# Designing a nanobody against HycH

The target is the formate hydrogenlyase maturation protein HycH.

Target sequence: MSEKVVFSQLSRKFIDENDATPAEAQQVVYYSLAIGHHLGVIDCLEAALTCPWDEYLAWIATLEAGSEARRKMEGVPKYGEIVIDINHVPMLANAFDKARAAQTSQQQEWSTMLLSMLHDIHQENAIYLMVRRLRD

Starting nanobody, numbered sequentially along the chain: QVQLVETGGGLVQAGGSLRLSCATSGFDLEYSSTGWYRQAPGKERELVASIRPLRKPKYADSVKGRFTISRDNAKNTISLEMNSLKPDDTAVYYCNIITYYSFFEENWGQGTQVTVSS

A model of the two together, with the target as the first chain:
Amino acid sequence: MSEKVVFSQLSRKFIDENDATPAEAQQVVYYSLAIGHHLGVIDCLEAALTCPWDEYLAWIATLEAGSEARRKMEGVPKYGEIVIDINHVPMLANAFDKARAAQTSQQQEWSTMLLSMLHDIHQENAIYLMVRRLRD
Amino acid sequence: QVQLVETGGGLVQAGGSLRLSCATSGFDLEYSSTGWYRQAPGKERELVASIRPLRKPKYADSVKGRFTISRDNAKNTISLEMNSLKPDDTAVYYCNIITYYSFFEENWGQGTQVTVSS
């Protein structure tokens, strides 16, 4: 059985005040996005980063034991998925920065890709990441 | 002590070519976002081209097919080859580096003027 962790980048600014979409349609769009998170519709989106399951666990284990960052990323094995948004960016960015020297080259590549996505959230706060465990 | 120094700007006729170069020091380019931005008088600074780690180069729609960004990690240089230049390409061009491992520190050069005459 092949298991993996998939990072998807999404935006909550699907509807704004400059959008020509009527108000009733905007509510349907909001509801559809919420349902999409729970019904797996997001699986149709291209992944920004994909890690094999065991390698994800080893990568996250390089974070300081007991840290908030490690507990956050361990939410994937615990709950099956997590959301990373603007509120998590400083804590995660700092943790992966501190862990860099203890990581393999592959883990540093994944950390760099994650940091690039955290930077996107930093630049546009409506962006968030959905990180999910997927089974074949 | 980080440095970004742009060179290669100047005056060129429409249809001509220029190559901009950004000499860098104090950066780990492999783990940074690198790029070129431009700012015309009275306009906001806009992305021209960028290279993010482990991703294909990205270009503004207005320069696709005409401009090519490249990065030489061994020589610590970031280059922009500009072909088929148009008067609308006239701007100050800035080299940019974002260091992901330093809390997204943004670093900018002083800029180099590119002027395209018809």
């Amino acid at each position: 059985m092949s298991e993996k962790v998939v990072f998807s980048q999404l935006s909550r600014k699907f509807i704004d005040e400059n959008d020509a979409t009527p108000a009733e349609a905007q509510q349907v769009v909001y509801y559809s996005l919420a349902i999409g998170h729970h019904l797996g519709v997001i699986d149709c989106l291209e992944a920004a980063l994909t890690c094999p399951w065991d390698e994800y666990l080893a990568w996250i284990a390089t974070l300081e034991a007991g840290s908030e960052a490690r507990r956050k990323m361990e939410g994937v094995p615990k709950y099956g998925e997590i959301v990373i948004d603007i509120n998590h960016v400083p804590m995660l960015a700092n943790a992966f920065d501190k862990a860099r020297a203890a990581q393999t080259s592959q883990q540093q590549e994944w950390s760099t890709m994650l940091l690039s996505m955290l930077h996107d959230i930093h630049q546009e706060n409506a962006i968030y990441l959905m990180v999910r465990r997927l089974r074949d | 002590q980080v440095q970004l120094v742009e060179t290669g700007g100047g005056l060129v006729q429409a249809g001509g070519s220029l190559r901009l170069s950004c000499a860098t020091s104090g950066f780990d380019l492999e783990y940074s976002s690198t790029g070129w931005y431009r700012q015309a008088p009275g306009k906001e600074r806009e992305l021209v081209a960028s290279i993010r780690p482990l991703r294909k180069p990205k270009y503004a729609d207005s320069v696709k097919g005409r401009f090519t960004i490249s990065r030489d990690n061994a020589k610590n240089t970031i280059s922009l080859e500009m072909n088929s230049l148009k008067p609308d390409d006239t701007a100050v061009y800035y080299c940019n580096i974002i260091t992901y491992y330093s809390f997204f520190e943004e670093n900018w050069g002083q800029g180099t003027q590119v002027t395209v005459s018809s």

All structures and binding changes here are computed predictions, and none has been confirmed by measurement.

## Design 1: Y31V + F104D

Which is predicted to bind more tightly, the Y31V + F104D variant or the starting nanobody?

Result: The starting nanobody, by a wide margin. Its Y31, in CDR1, lies against target R100 and T112, while F104, in CDR3, nestles among target V89, L118, H119 and H122. The variant has no reliable pose. Valine shortens one contact residue and aspartate puts a charge on a partly hydrophobic patch, so either could be responsible.

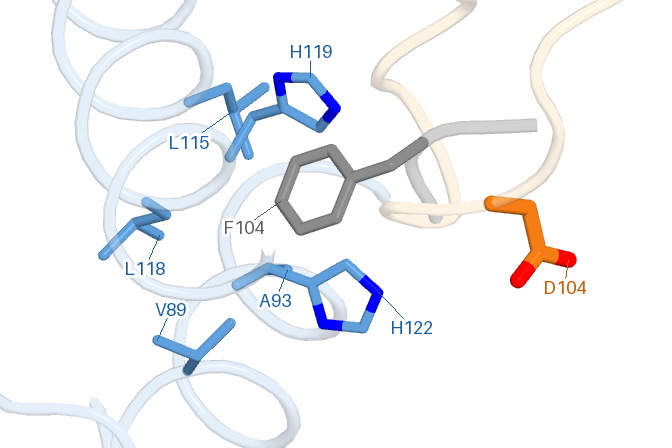
F104D overlaid on the earlier pose near target V89, L118, H119 and H122, with the old side chain gray, the new one orange and target residues blue. Dashes in these pictures mark polar contacts in a single prediction; the discussion ignores those that don't recur across predictions.

## Design 2: R55K + F103Y

Is R55K + F103Y likely to harm binding?

Result: No, it is predicted to be neutral. In CDR2, lysine loses the hydrogen bond from R55 to target S116. In CDR3, tyrosine keeps F103's contact with target A93 and also reaches P90 and H122. The two effects may cancel, or both may be small. The starting nanobody remains the current lead.

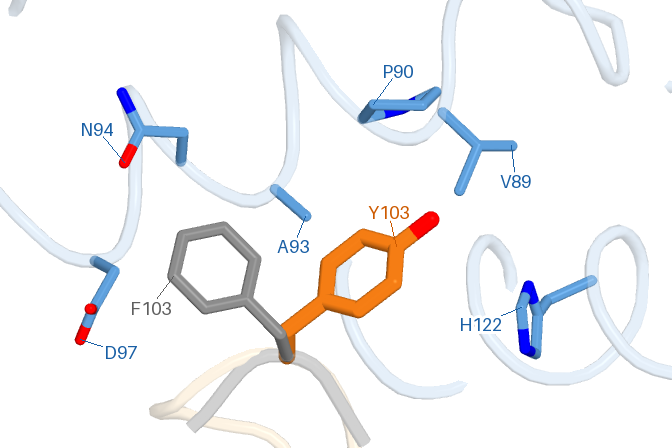
F103Y beside target P90, A93 and H122.

## Design 3: Y100L + F104Y

Would Y100L + F104Y be a gain or a loss for binding?

Result: A predicted loss. The binder's Y100, in CDR3, spans L115, S116 and H119 on a target helix, but leucine reaches only the first two. Tyrosine at 104 adds packing on target L115 and hydrogen bonds to the backbone of L115 and H119, yet gives up V89. The new bonds apparently do not repay the lost packing.

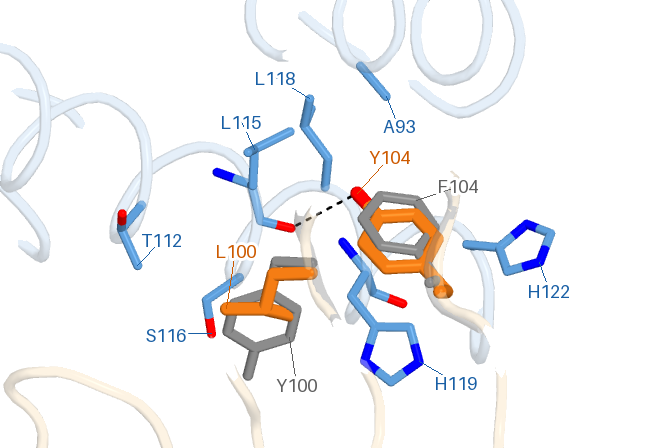
Y100L and F104Y along target L115, S116, L118, H119 and H122.

## Design 4: Y101K + F104M

Good or bad for binding: Y101K + F104M?

Result: Very bad, by prediction. Y101, in CDR3, rests on target D97, R100 and L115 and hydrogen-bonds to T112 and the Q108 backbone. Lysine cannot supply the same flat ring and hydroxyl, and methionine removes a second ring at 104. No dependable pose emerges, and the two effects cannot be separated.

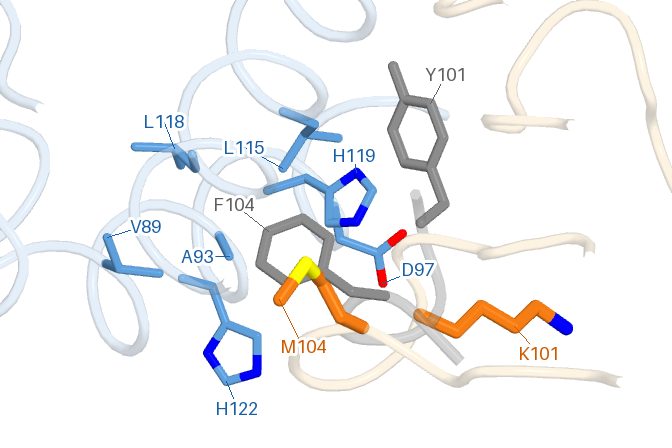
Y101K and F104M with target V89, D97, L115, L118 and H122.

## Design 5: R52K + L54M

Does R52K + L54M make the nanobody less effective at binding?

Result: No, it is expected to be about equally effective. Both substitutions are conservative changes in CDR2. K52 keeps the salt bridge to target D120, though it drops arginine's hydrogen bond to the S116 backbone. M54 covers target E109 and M113 as leucine does. The charge pair may matter more than the backbone bond. The current lead stays.

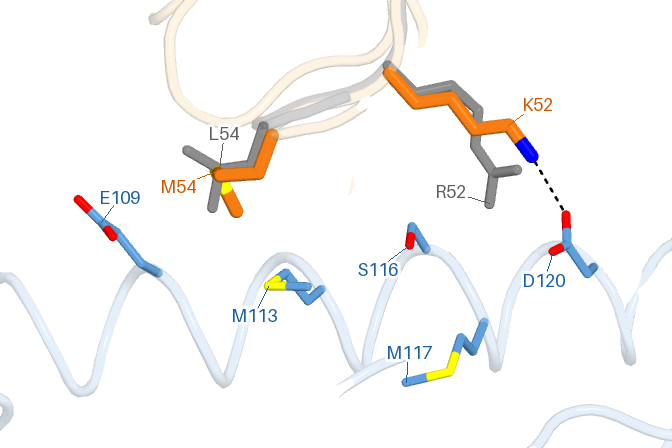
R52K and L54M facing target E109, M113, S116 and D120.

## Design 6: Y31K + Y101L

Compare Y31K + Y101L with the current lead: which is predicted to bind more tightly?

Result: The current lead, by far. Both tyrosines touch target R100 and T112, and the variant cannot be placed with confidence. Lysine at 31 could bring a positive charge near the target's arginine, while leucine cannot make the side-chain hydrogen bonds of Y101. Both are plausible costs.

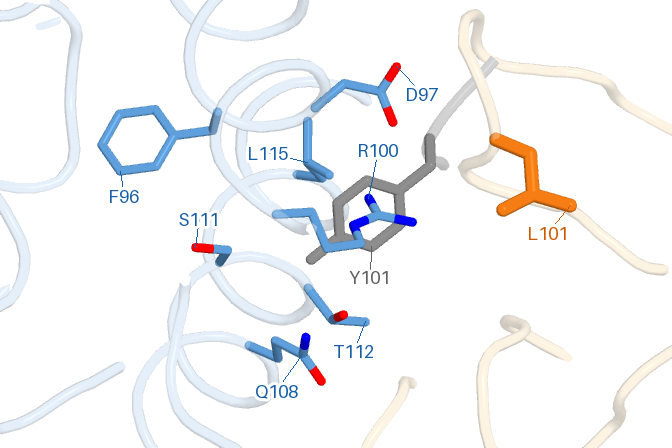
Y101L among target D97, R100, Q108, T112 and L115.

## Design 7: R55K + Y100W

Is R55K + Y100W likely to harm binding?

Result: Yes, severe harm is predicted. The current lead's R55 bonds to target S116 and its Y100 lies across L115, S116 and H119, but the variant finds no trustworthy pose. R55K is tolerated in design 2, so suspicion falls on tryptophan, whose double ring may not fit this stretch of helix.

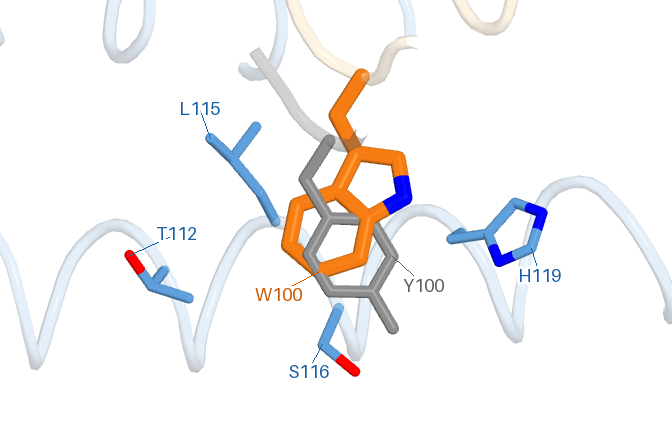
Y100W next to target T112, L115, S116 and H119.

## Design 8: L54G + F103Y

Would L54G + F103Y be a gain or a loss for binding?

Result: Neither, according to the prediction. Glycine gives up leucine's packing on target E109 and M113, and the binder's Y101 loses its hydrogen bond to target T112. Meanwhile Y103 extends from target A93 to V89 and P90. Leucine at 54 seems dispensable, at least alongside this tyrosine. Neither substitution is carried forward.

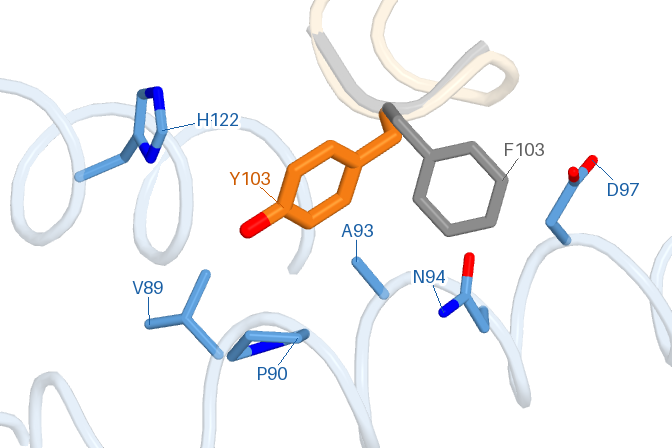
F103Y beside target V89, P90 and A93.

## Design 9: L54F + F103Y

Good or bad for binding: L54F + F103Y?

Result: Good, by prediction, and this becomes the current lead. F54 retains target E109 and M113 and adds T112, while Y103 covers P90 as well as A93. Both side chains now spread over more helical surface. F103Y appears in two neutral designs, which hints that the ring at 54 helps, but neither substitution is tested alone.

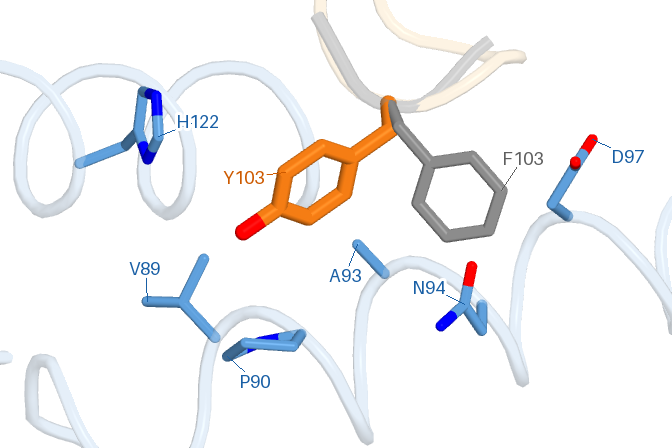
F103Y with target V89, P90, A93 and H122.

## Design 10: Y100R + F104A

Does Y100R + F104A make the nanobody less effective at binding?

Result: Yes, it is expected to be far less effective. In the current lead, these two rings share target L115 and H119, and F104 also meets V89, L118 and H122. Arginine replaces one ring with a flexible, charged chain, and alanine removes the other. The lack of a convincing pose is consistent with losing this shared packing.

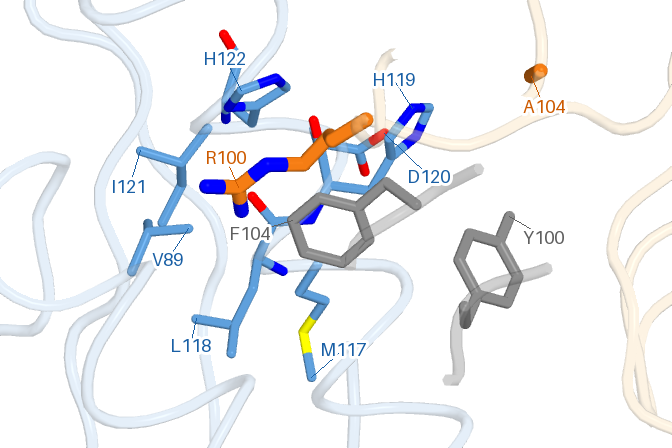
Y100R and F104A overlaid on the earlier pose near target V89, L118, H119 and H122.

## Design 11: Y31I + R52K

Which is predicted to bind more tightly, the Y31I + R52K variant or the current lead?

Result: The variant, which takes over as the current lead. Y31 has been touching target Q108 and T112, with a hydrogen bond to Q108, whereas isoleucine touches only T112. K52 keeps the D120 salt bridge without the S116 backbone bond.

Elsewhere, binder R55 gains a hydrogen bond to the target's A48 backbone, Y101 settles against T112, and the S102 backbone bonds to D97. Binder D28 loses its salt bridge to target R100, and Y103 leaves P90 and A93. The substituted residues themselves lose contacts, so the benefit may come from this wider resettling.

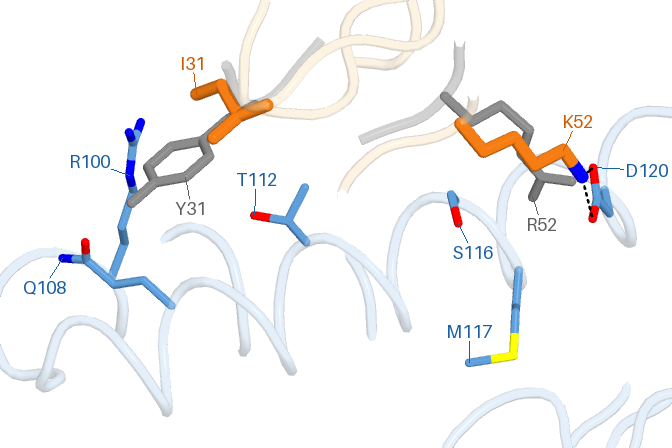
Y31I and R52K near target Q108, T112, S116 and D120.

## Design 12: F54W + Y100N

Is F54W + Y100N likely to harm binding?

Result: Yes, the predicted damage is large, and no reliable pose is found. Tryptophan enlarges the ring that covers target E109, T112 and M113. Asparagine is small and polar, probably a poor replacement for tyrosine across L115, S116 and H119. Earlier designs make position 100 the stronger suspect, without clearing W54.

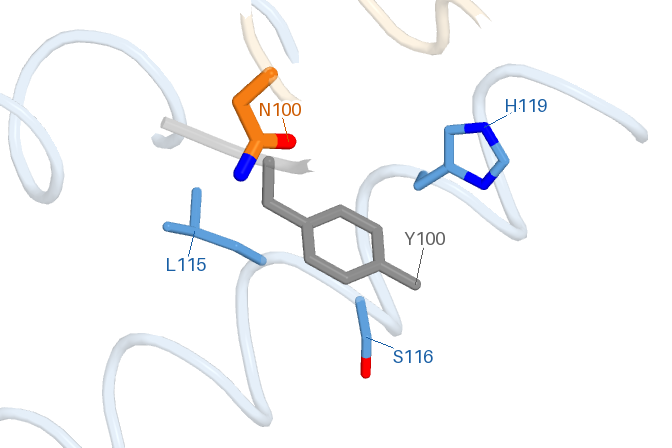
Y100N overlaid on the earlier pose beside target L115, S116 and H119.

## Design 13: S33L + K58S

Would S33L + K58S be a gain or a loss for binding?

Result: A predicted gain, and both substitutions join the current lead. Neither original residue holds a steady target contact. Afterward L33, in CDR1, only grazes target H119, and S58, in CDR2, still makes none. Binder Y103 now lies against target P90, A93 and H122, while S102 loses its bond to D97 and binder E106 loses its bonds to H119 and Q123. Direct contacts do not explain the gain, so an indirect effect on the loops is possible.

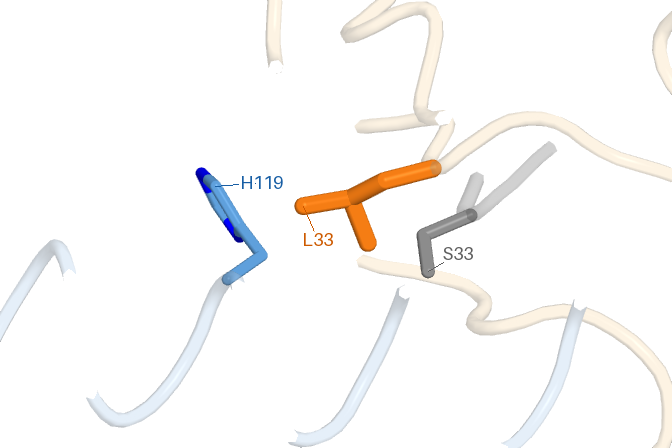
S33L near target H119.

## Design 14: I31T + R55G

Good or bad for binding: I31T + R55G?

Result: Neither, as the two are predicted to bind about equally. Threonine, branched like isoleucine, still touches target T112. Glycine loses the bond to the A48 backbone, which suggests that R55 is optional. Nearby, binder F54 trades target E109 for S116, P53 leaves T112, and Y101 loses its bond to the T112 backbone. The current lead is kept.

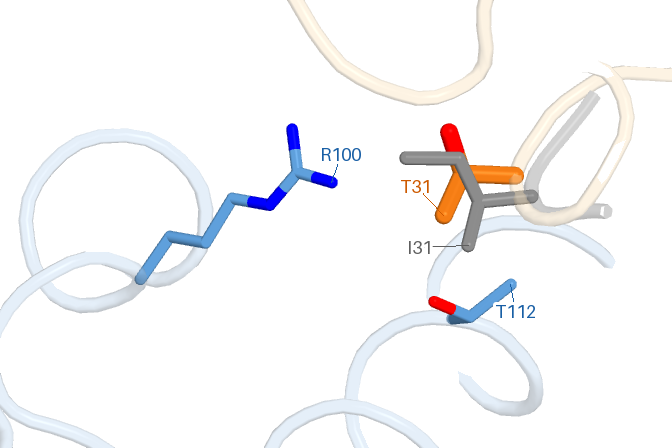
I31T beside target R100 and T112.

## Design 15: Y100E + F104Y

Does Y100E + F104Y make the nanobody less effective at binding?

Result: Yes, much less effective in the prediction, with no dependable pose. Glutamate replaces the ring over target L115, S116 and H119 with a negative charge, and tyrosine adds a hydroxyl to the ring that meets V89 and L118. Design 3 keeps a pose with F104Y, so glutamate is the likelier source of the larger loss.

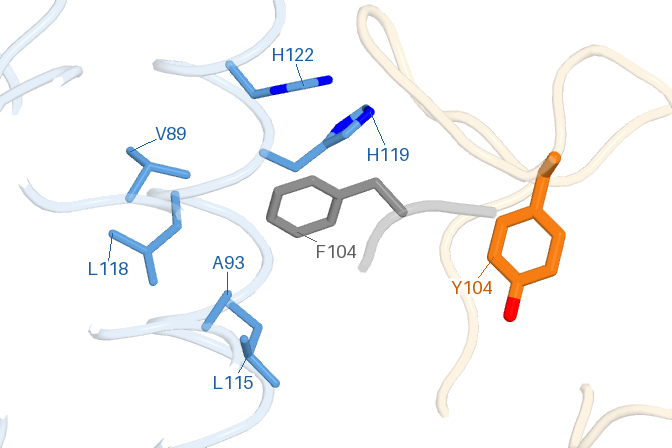
F104Y overlaid on the earlier pose among target V89, L118, H119 and H122.

## Design 16: L33V + Y103G

Compare L33V + Y103G with the current lead: which is predicted to bind more tightly?

Result: The current lead, by a large margin. Valine shortens a residue that only brushes target H119, while glycine removes the ring covering P90, A93 and H122. The variant has no settled pose. Glycine may also loosen CDR3 beside F104, making it the more plausible cause.

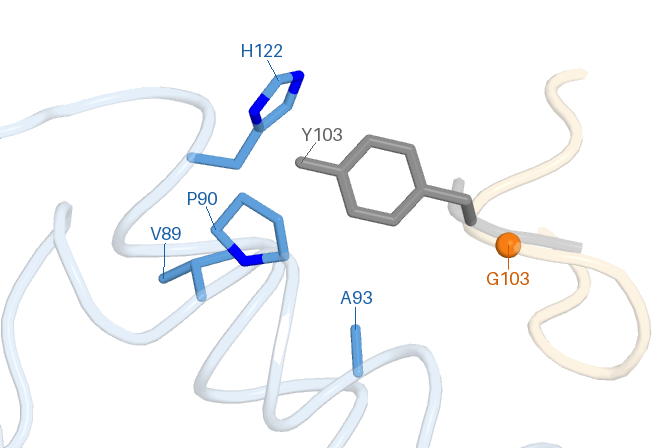
Y103G beside target V89, P90, A93 and H122.

## Design 17: P53E + Y100H

Is P53E + Y100H likely to harm binding?

Result: Yes, heavy harm is predicted, and the variant cannot be confidently positioned. P53 touches target T112 and probably stiffens CDR2, a role glutamate would fill poorly. Histidine keeps a ring at 100, but a smaller, more polar one to lay over target L115, S116 and H119. Either change could account for the loss.

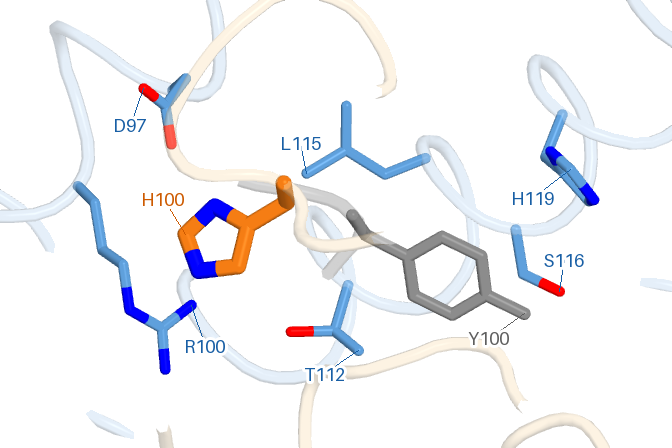
Y100H near target T112, L115, S116 and H119.

## Design 18: Y101K + F104Y

Would Y101K + F104Y be a gain or a loss for binding?

Result: A large predicted loss. K101 makes only glancing contact with target D97, giving up tyrosine's packing on R100, T112 and L115 and its hydrogen bonds to Q108 and T112. Y104 bonds to the target backbone at L115 and H119 but leaves V89 and L118. New bonds from the binder's backbone, Y100 to target R100 and S102 to target D97, do not appear to compensate.

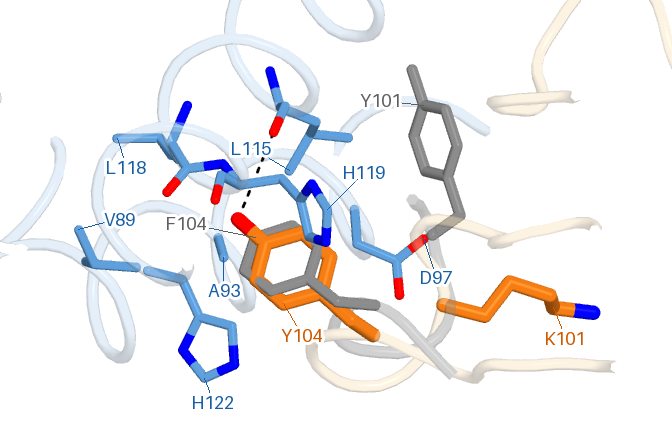
Y101K and F104Y with target V89, D97, L115, L118, H119 and H122.

## What HycH wants from a binder

The best overall is design 13, carrying Y31I + S33L + R52K + L54F + K58S + F103Y. It is predicted to bind far better than the starting nanobody, and its interface is modelled with confidence.

Final sequence: QVQLVETGGGLVQAGGSLRLSCATSGFDLEISLTGWYRQAPGKERELVASIKPFRKPSYADSVKGRFTISRDNAKNTISLEMNSLKPDDTAVYYCNIITYYSYFEENWGQGTQVTVSS

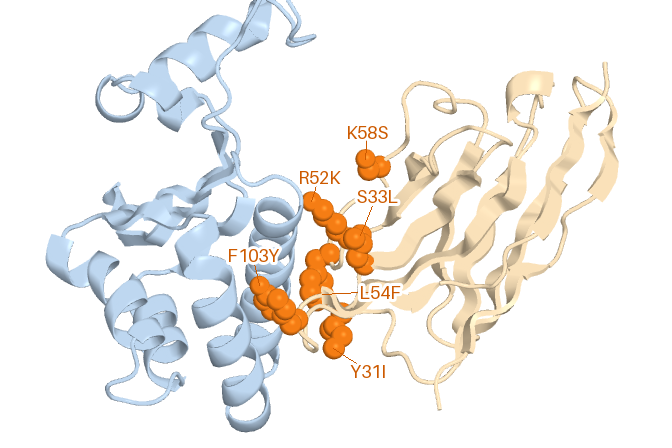
The final complex, with the target pale blue, the binder pale orange and side chains that differ from the start as orange spheres.

The predictions favor an aromatic CDR3 laid across the target's helices. Binder Y100 covers target L115, S116 and H119, with I98 also touching H119. Y101 combines packing on D97, R100, T112 and L115 with hydrogen bonds to Q108 and T112. F104 occupies the patch formed by V89, L118, H119 and H122. Every design that alters one of these three rings fares worse, though always with a second substitution present. Position 103 accepts phenylalanine or tyrosine near target A93.

Around this core, the predictions favor a positive charge at binder position 52 for target D120, and phenylalanine at 54 over target E109, T112 and M113. Isoleucine or threonine suits position 31, which meets T112 alongside P53. Position 55 is permissive, and L33 and S58 are favored as a pair for reasons that remain unclear.

The predictions argue against shrinking or charging the CDR3 rings, enlarging Y100 to tryptophan, or trading hydrophobic packing for extra backbone hydrogen bonds.